# Mutating a minibinder against a Clostridiaceae Nudix hydrolase domain

The starting design is a 67-residue minibinder that lays two helices across strands and loops of a Nudix hydrolase domain-containing protein from Clostridiaceae. Every structure and binding outcome here is computed, not measured.

Target: MSRDVRCQAVILKGRQILVIRHYNSKRNEEYWLLQGGVLEDGESEEECIIREIKEETNLDVEIKGILFDELGMGRDVYRRYITFLCEPLRYNENPRLGSVDYRKVVELVWCPII

Starting design: MSAREWPPEELELLRQIAEALARRAADVSGRRSRDPFVDYDRLVLRRIIRILREHGIEVDTTGDDLD

This is the structural model for those sequences.
């Protein structure tokens, strides 16, 4: 029985968080996502989020904690959602879009938290 | 119920995160996707807002129509 677990992260750098913007021009749809992905067999949830952040943003991060770990509800896509709080290992490293699956316009933005 | 304890500094961080995500949601020019895989920041935002409201904290979600 496969488990559908999404690991996602708030990446905090000083007073900013990183978000990803997707745009599908054929459907005229925009959405913001936290970095993350599906837990794969043979990896821990922590390994999953470090891998996904690297793949999507090219950042190396340190996990600072878990913001929440909840079961999916109603028509949620996943059975379980784990949201980590992460911090870049190197503060002067700029995120870059991954080189794979960027057919849609994808933007990386540091959003202030004040 | 999976209510975990939230120290005040963590609640303030959650409030700040929620406002940043809400500003991004208000900045969208298109309609919501019919693909549920791509709308996760709204799910996270809704959960954070729920936690904050349970602790008496309101979030400025100007321009965002959330449940």
């Amino acid at each position: 029985m496969s488990r559908d677990v999404r690991c996602q992260a708030v990446i905090l750098k000083g007073r900013q968080i990183l978000v990803i913007r997707h745009y599908n021009s054929k459907r005229n749809e925009e959405y913001w996502l936290l970095q993350g992905g599906v837990l794969e067999d043979g990896e821990s949830e922590e390994e999953c989020i470090i891998r996904e952040i690297k793949e999507e943003t090219n950042l190396d991060v340190e996990i600072k904690g878990i913001l929440f770990d909840e079961l999916g509800m109603g028509r949620d896509v996943y059975r379980r959602y784990i949201t980590f709080l992460c911090e870049p290992l190197r503060y002067n490293e700029n995120p870059r879009l991954g080189s794979v699956d960027y057919r849609k316009v994808v933007e990386l933005v540091w959003c202030p938290i004040i | 119920m999976s209510a975990r304890e939230w120290p005040p500094e963590e609640l303030e961080l959650l409030r700040q995160i929620a406002e940043a995500l809400a500003r991004r949601a208000a900045d969208v020019s298109g309609r919501r996707s019919r693909d549920p895989f791509v709308d996760y920041d709204r799910l996270v935002l809704r959960r954070i807002i729920r936690i904050l409201r349970e602790h008496g904290i309101e979030v400025d979600t100007t321009g965002d129509d959330l449940d």

Helix 1 rests on the target's V10, I17, W32 and C111, the connecting loop reaches the target's E29, and helix 2 covers the target's Y31, L33, F68 and Y81. All mutations are in the binder. Each new design is made from, and compared with, the best so far: the working design.

## R4→E, S29→D, D41→S

R4 hydrogen-bonds to the target's I66 backbone, S29 has no steady contact, and D41 packs on the target's L33. What do these mutations do together?

The design is less likely to bind, by the model. No reliable pose emerges, so the cause cannot be traced.

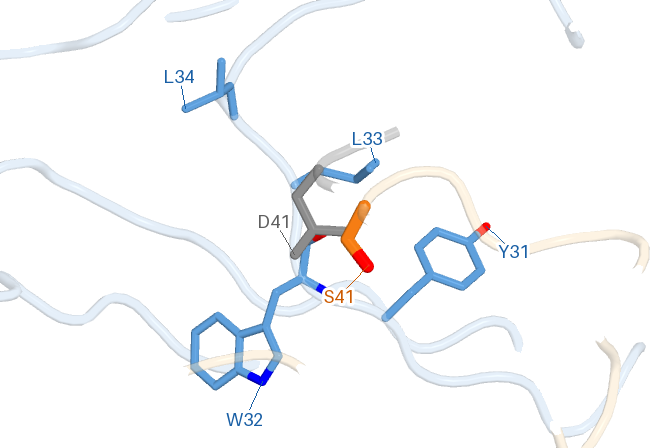
D41→S near target L33 and L34, with the old side chain gray, the new one orange and target residues blue. In every panel, a dashed line is a polar contact in that particular model; some don't hold up in repeat predictions, and the text doesn't count them.

## L21→R, F37→M, L43→I

L21 packs on the target's I17, while F37 grazes target L33 and Y78, and L43 grazes target D76 and Y81. How does this set fare?

It is predicted to be deleterious, with no settled placement. Arginine may suit a hydrophobic contact poorly, but its effect is not isolated.

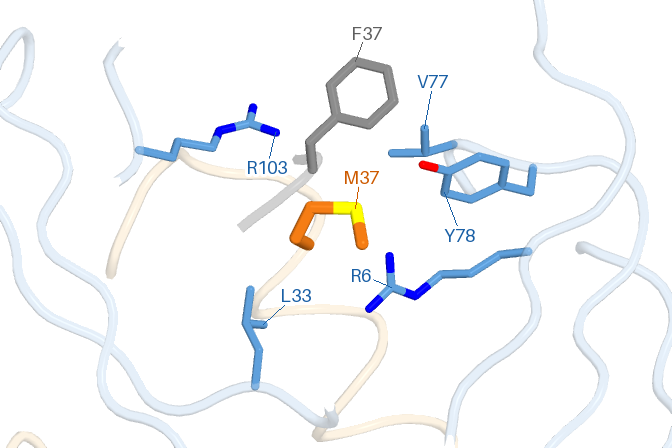
F37→M near target R6, L33 and Y78.

## L14→N, S33→A, R34→Q

L14 brushes the target's L67. In the loop, S33 hydrogen-bonds to target E29, and R34 brushes target R27 and E29. What follows from replacing them?

A weaker binder is expected, and its pose is uncertain. Alanine lacks serine's hydroxyl, one possible cost among several.

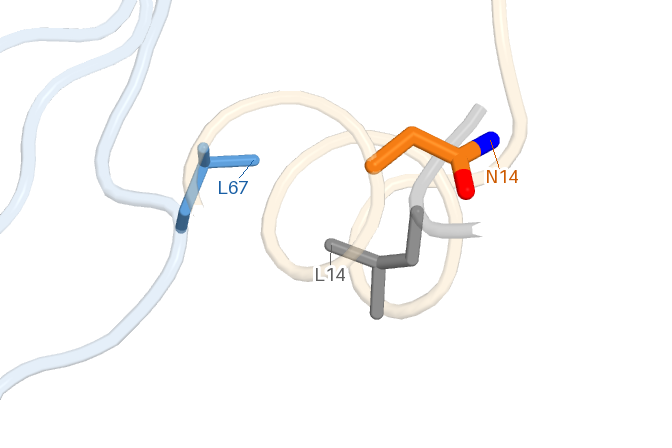
L14→N near target L67, with the variant overlaid on the earlier pose.

## R4→F, L14→Y, D27→G

R4 bonds to the target's I66 backbone, L14 skims target L67, and D27 has no steady partner. What do two rings and a glycine bring?

The model finds binding less likely and gives no dependable pose. Glycine may loosen helix 1, though either ring could also be responsible.

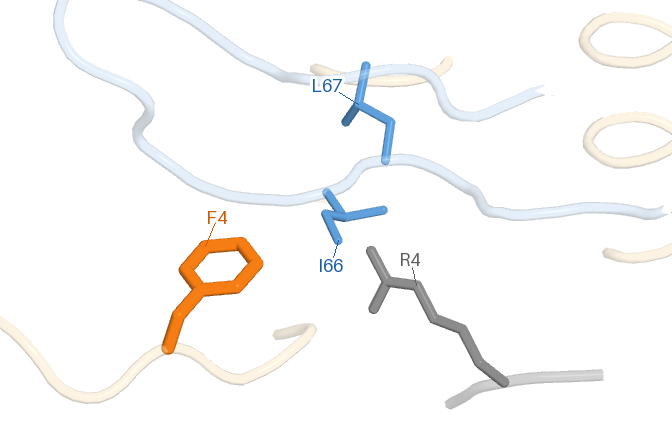
R4→F near target I66 and L67, with the variant overlaid on the earlier pose.

## L14→Q

L14 only just reaches the target's L67. What happens when it alone changes?

The mutation is predicted to be deleterious, again without a clear pose. So faint a contact explains little; leucine may support the binder's own packing better than any replacement tried.

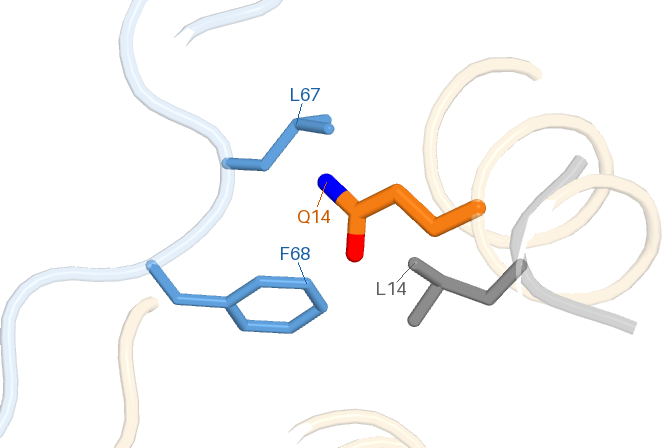
L14→Q near target L67 and F68.

## G30→N

G30, late in helix 1, makes no steady contact. What does a side chain do here?

This design is more likely to bind, by the model, and becomes the working design. N30 packs on the target's Y31 and W32 and hydrogen-bonds to the W32 backbone. Binder L21, D27 and S29 gain contacts, while R23 loses its bond to target P112. The amide probably anchors the helix by pairing with exposed strand backbone.

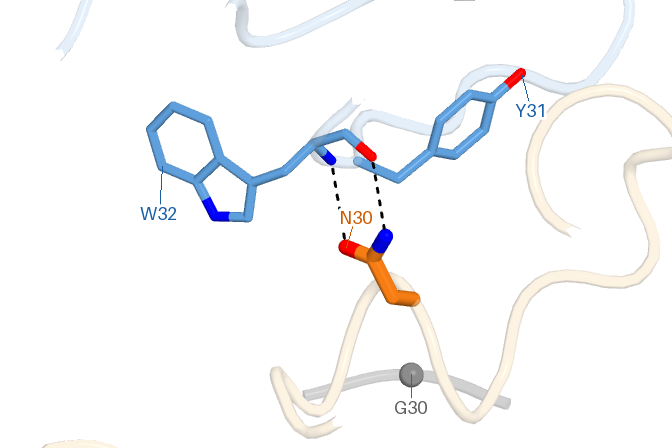
G30→N near target Y31 and W32, with the old binder overlaid on the new pose.

## N30→L

N30 lies against target Y31 and W32 and bonds to the W32 backbone. How does similarly sized leucine compare?

It is expected to give a weaker binder. L30 packs on target E30 instead, and binder S29 and D41 lose backbone bonds to the target. Leucine's side chain cannot hydrogen-bond, which suggests that the amide matters more than bulk.

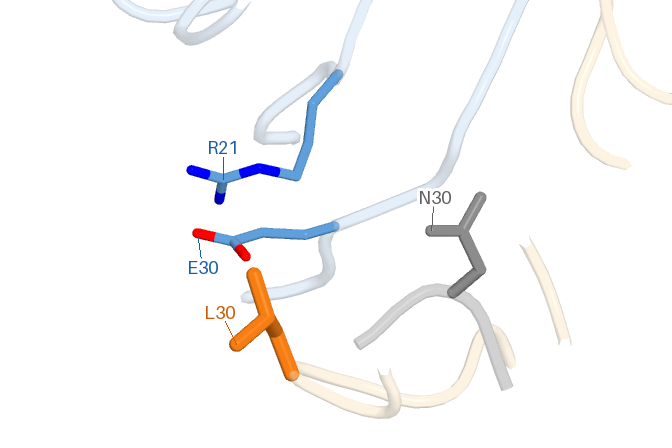
N30→L near target R21 and E30, with the old binder overlaid on the new pose.

## R24→V

R24, in helix 1, packs on the target's V19, W32 and C111. What does valine make of this hydrophobic patch?

The change is predicted to be deleterious. V24 keeps those partners, so its own contacts do not explain the result. Elsewhere, binder L21, S29 and S33 lose contacts, hinting at a subtly altered fit.

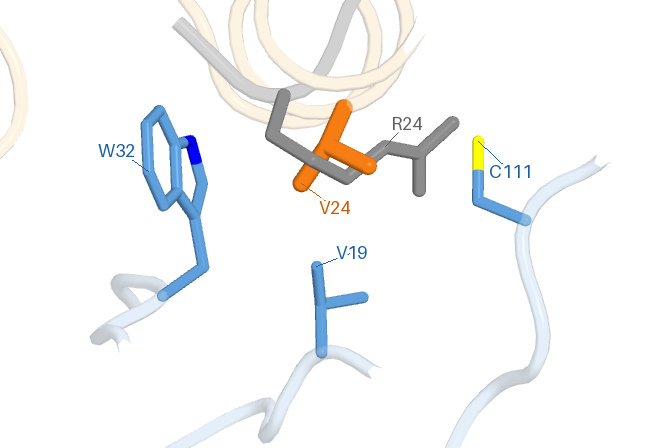
R24→V near target V19, W32 and C111.

## F37→H, V38→T, R47→F

Along helix 2, F37 packs on target L33 and Y78, V38 packs on target Y31, and R47 forms a salt bridge with target E70. How does this exchange turn out?

By the model, binding is less likely. The pose shifts, and H37 and T38 largely lose touch. F47 packs on target F68, E70 and Y81 but cannot pair charges. The new packing apparently fails to repay the losses.

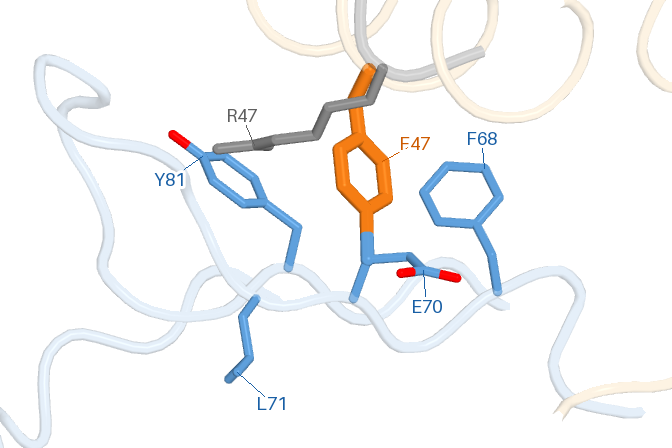
R47→F near target F68, E70 and Y81, with the old binder overlaid on the new pose.

## E19→D, S33→T, R47→L

E19 skims target I114, S33 bonds to target E29 and packs on Y31, and R47 pairs with target E70. What is the combined effect?

A much weaker binder is expected, with no trustworthy pose. Leucine cannot form the salt bridge, but the other mutations may share the blame.

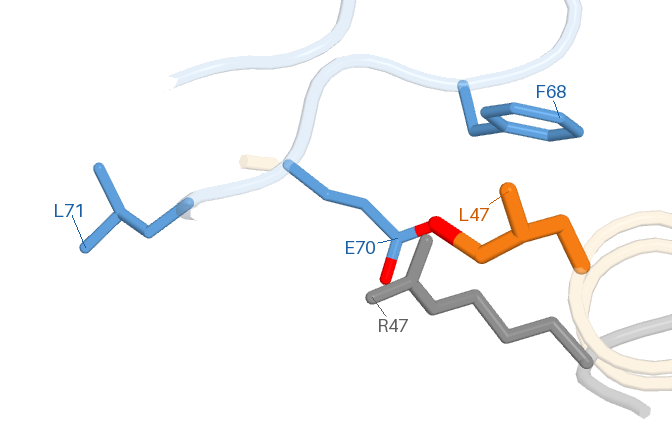
R47→L near target F68, E70 and L71.

## D35→S

D35, in the loop, hydrogen-bonds to the target's N24 and Y31 and packs on Y31. What does a smaller polar residue do?

Serine is predicted to be deleterious. It scarcely reaches target Y31, and binder N30 also slips off that ring. The carboxylate's shape and hydrogen bonds probably hold the loop in place.

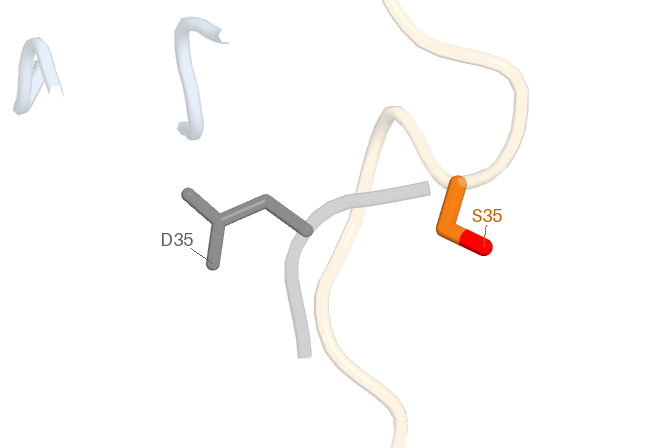
D35→S, with the old binder overlaid on the new pose and no target residue close enough to draw.

## R24→E

R24 lies on target V19, W32 and C111. What if its charge is reversed?

The design is less likely to bind, by the model. E24 keeps target V19 and C111 but loses W32, as does binder D27. Valine and glutamate both lack arginine's length and positive charge, either of which may suit the tryptophan ring.

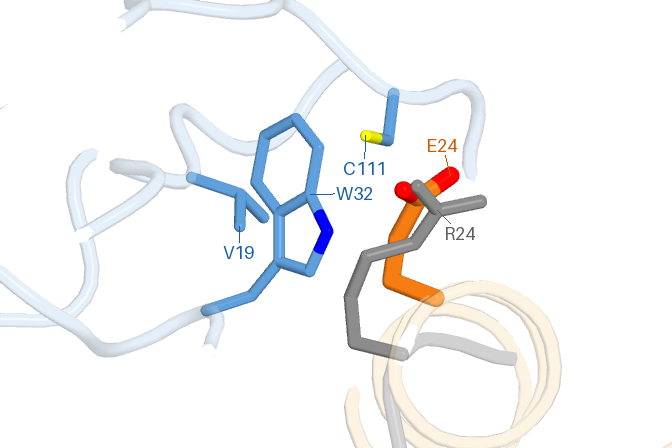
R24→E near target V19, W32 and C111.

## D35→G, V44→L, R47→K

D35 bonds to target N24 and Y31, V44 packs on target F68, and R47 pairs with target E70. Where do these mutations lead?

The result is expected to be a weaker binder. In a shifted pose, K47 keeps the salt bridge and L44 adds target L34, but G35 loses the loop's bonds. That loss is a plausible cause, given D35→S.

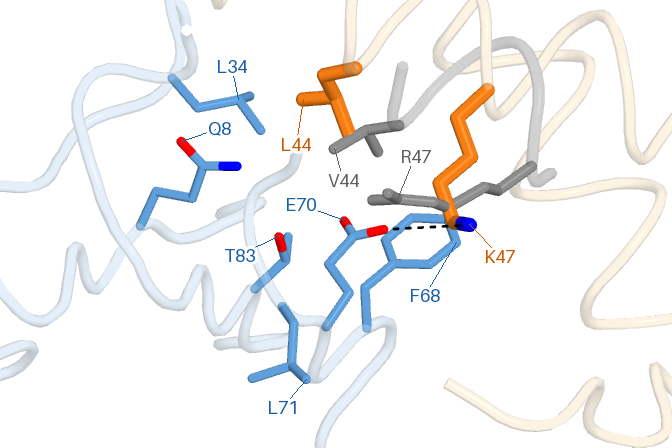
R47→K and V44→L near target L34, F68 and E70.

## S29→H

S29 now hydrogen-bonds to the target's R21 and the backbone of target E30. How does histidine do?

The model makes binding less likely. H29 has no steady contact, so the likely cost is losing those bonds with nothing gained in return.

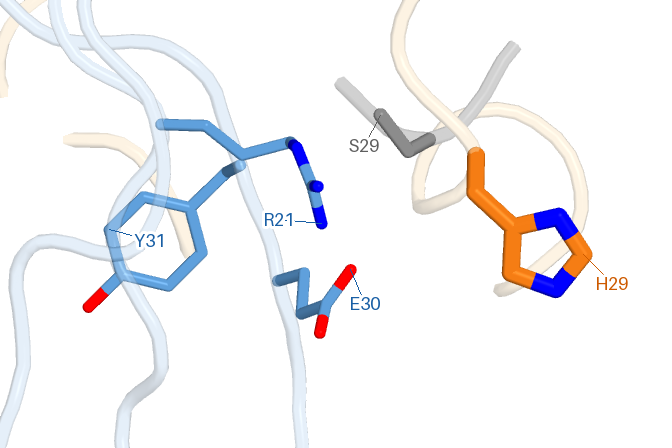
S29→H near target R21, E30 and Y31.

## Q16→A, D41→Q, L43→D

Q16 packs on target I113, D41 packs on target L33 and bonds to the L34 backbone, and L43 has no steady contact. What comes of changing all three?

The set is predicted to be beneficial and is carried forward. A16 keeps target I113, Q41 packs on target L33 and L34, and binder R23 regains its bond to target P112. D43 sits near the target's like-charged D76, which should be unfavorable. Neutral glutamine may suit the leucines better than aspartate, but no mutation can be credited alone.

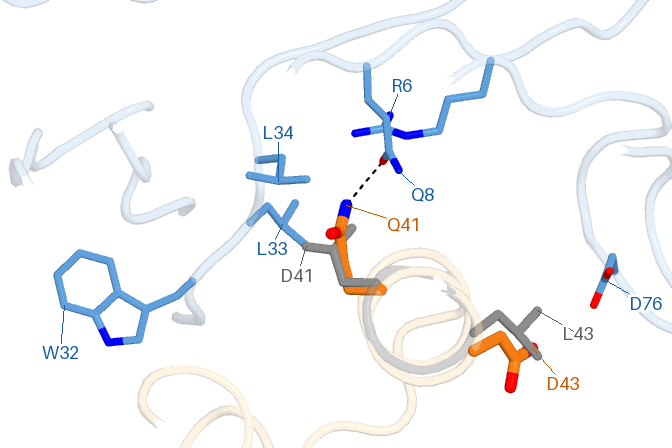
D41→Q and L43→D near target L33, L34 and D76.

## D27→M, R34→M, Y40→W

D27 packs on target W32, R34 grazes target R27 and E29, and Y40 packs on target Y81. What do more hydrophobic side chains change?

This design is far less likely to bind, by the model. W40 spreads over target R6, Q8, L33, Y78 and Y81, but M27 loses contact and binder N30 loses its bond to the target's W32 backbone. That anchor may be worth more than the added packing.

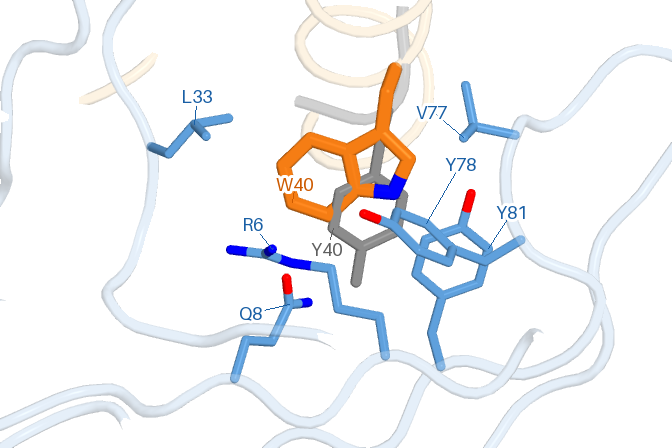
Y40→W near target R6, Q8 and Y81, with the old binder overlaid on the new pose.

## R23→M, D35→N, Q41→W

R23 bonds to the target's P112 backbone, D35 bonds to target N24 and Y31, and Q41 packs on target L33 and L34. How does this combination fare?

It is predicted to be deleterious. W41 extends to target V19 and W32, while binder R24 loses target V19 and L21 loses target L34, perhaps through crowding. M23 and N35 also lose their hydrogen bonds, so the cause stays open.

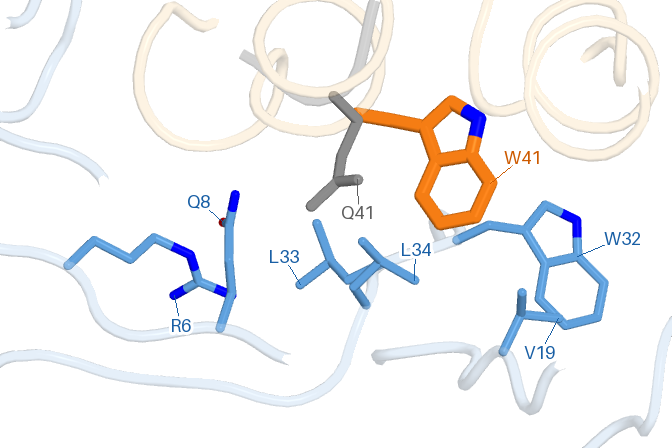
Q41→W near target V19, W32, L33 and L34.

## L13→I, A25→N, S29→F

In helix 1, L13 packs on target L12, A25 has no steady contact, and S29 bonds to target R21. What do these replacements yield?

A much stronger binder is expected, and it becomes the working design. The pose shifts, and I13 packs on target V10 and L85. N25 takes over the role of N30, packing on target Y31 and W32 and bonding to the W32 backbone. F29 has no steady contact, so serine's bonds appear dispensable in this pose. A better-placed asparagine may explain the gain, although no design isolates it.

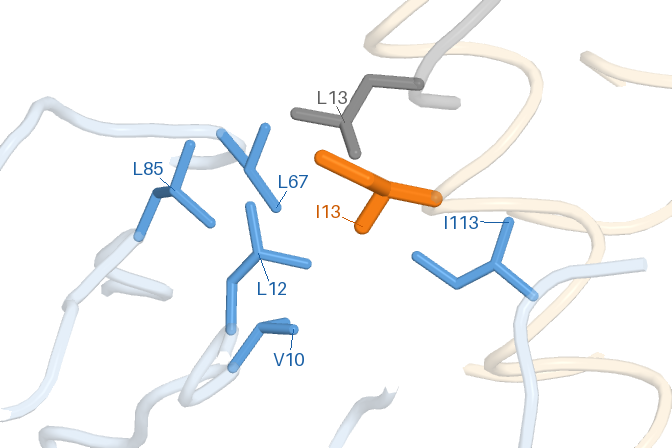
L13→I near target V10, L12 and L85.

## V38→D

V38 packs on the target's Y31. What does aspartate do there?

The model rates binding as less likely. D38 hardly meets the ring, and binder D35 gains a salt bridge with target R27 but loses its bond to target N24. A nonpolar side chain probably suits the tyrosine better.

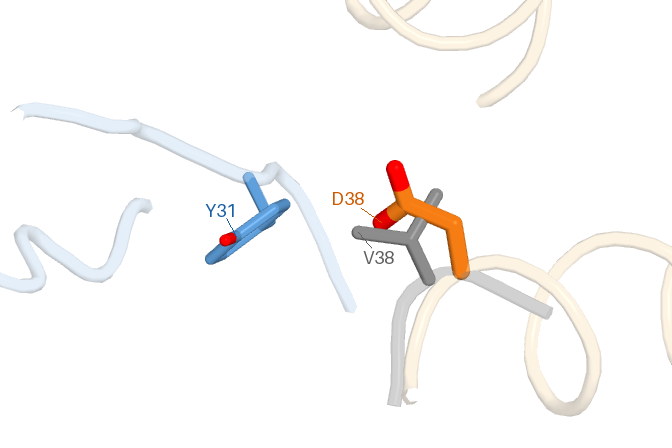
V38→D near target Y31.

## The final design

The best design carries L13→I, Q16→A, A25→N, S29→F, G30→N, D41→Q and L43→D. Its modelled interface is confident, and it is far more likely to bind than the start, by the model.

Final design: MSAREWPPEELEILRAIAEALARRNADVFNRRSRDPFVDYQRDVLRRIIRILREHGIEVDTTGDDLD

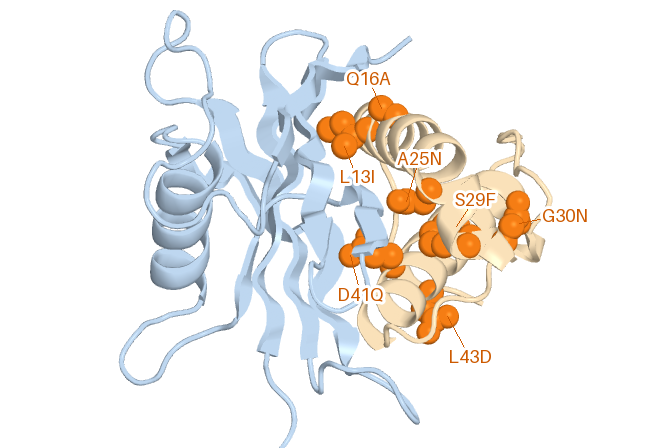
The final complex, with the target pale blue, the binder pale orange and side chains that differ from the start as orange spheres.

## What the target wants

The predictions favor an asparagine that bonds to the target's W32 backbone while packing on Y31 and W32, supplied by binder position 30 or, in the final pose, 25. Nearby, they favor arginine at binder position 24 against target W32, aspartate at 35 bonding to target N24 and Y31, and nonpolar valine at 38 on target Y31.

Hydrophobic packing carries much of the remaining modelled interface. Binder I13 and I17 cover target V10, L21 meets target V19, W32 and L33, and L14, I48 and I51 lie on target F68. The binder's aromatic F37 and Y40 sit by target R6 and Y78. Binder R47 lies on target E70, though its role is never tested alone.

The predictions disfavor glutamine at binder position 14, shorter side chains at 24 or 35, and an acid at 38. They also caution against adding bulk at the expense of hydrogen bonds, since both designs that introduce tryptophan gain local contacts yet are expected to bind more weakly.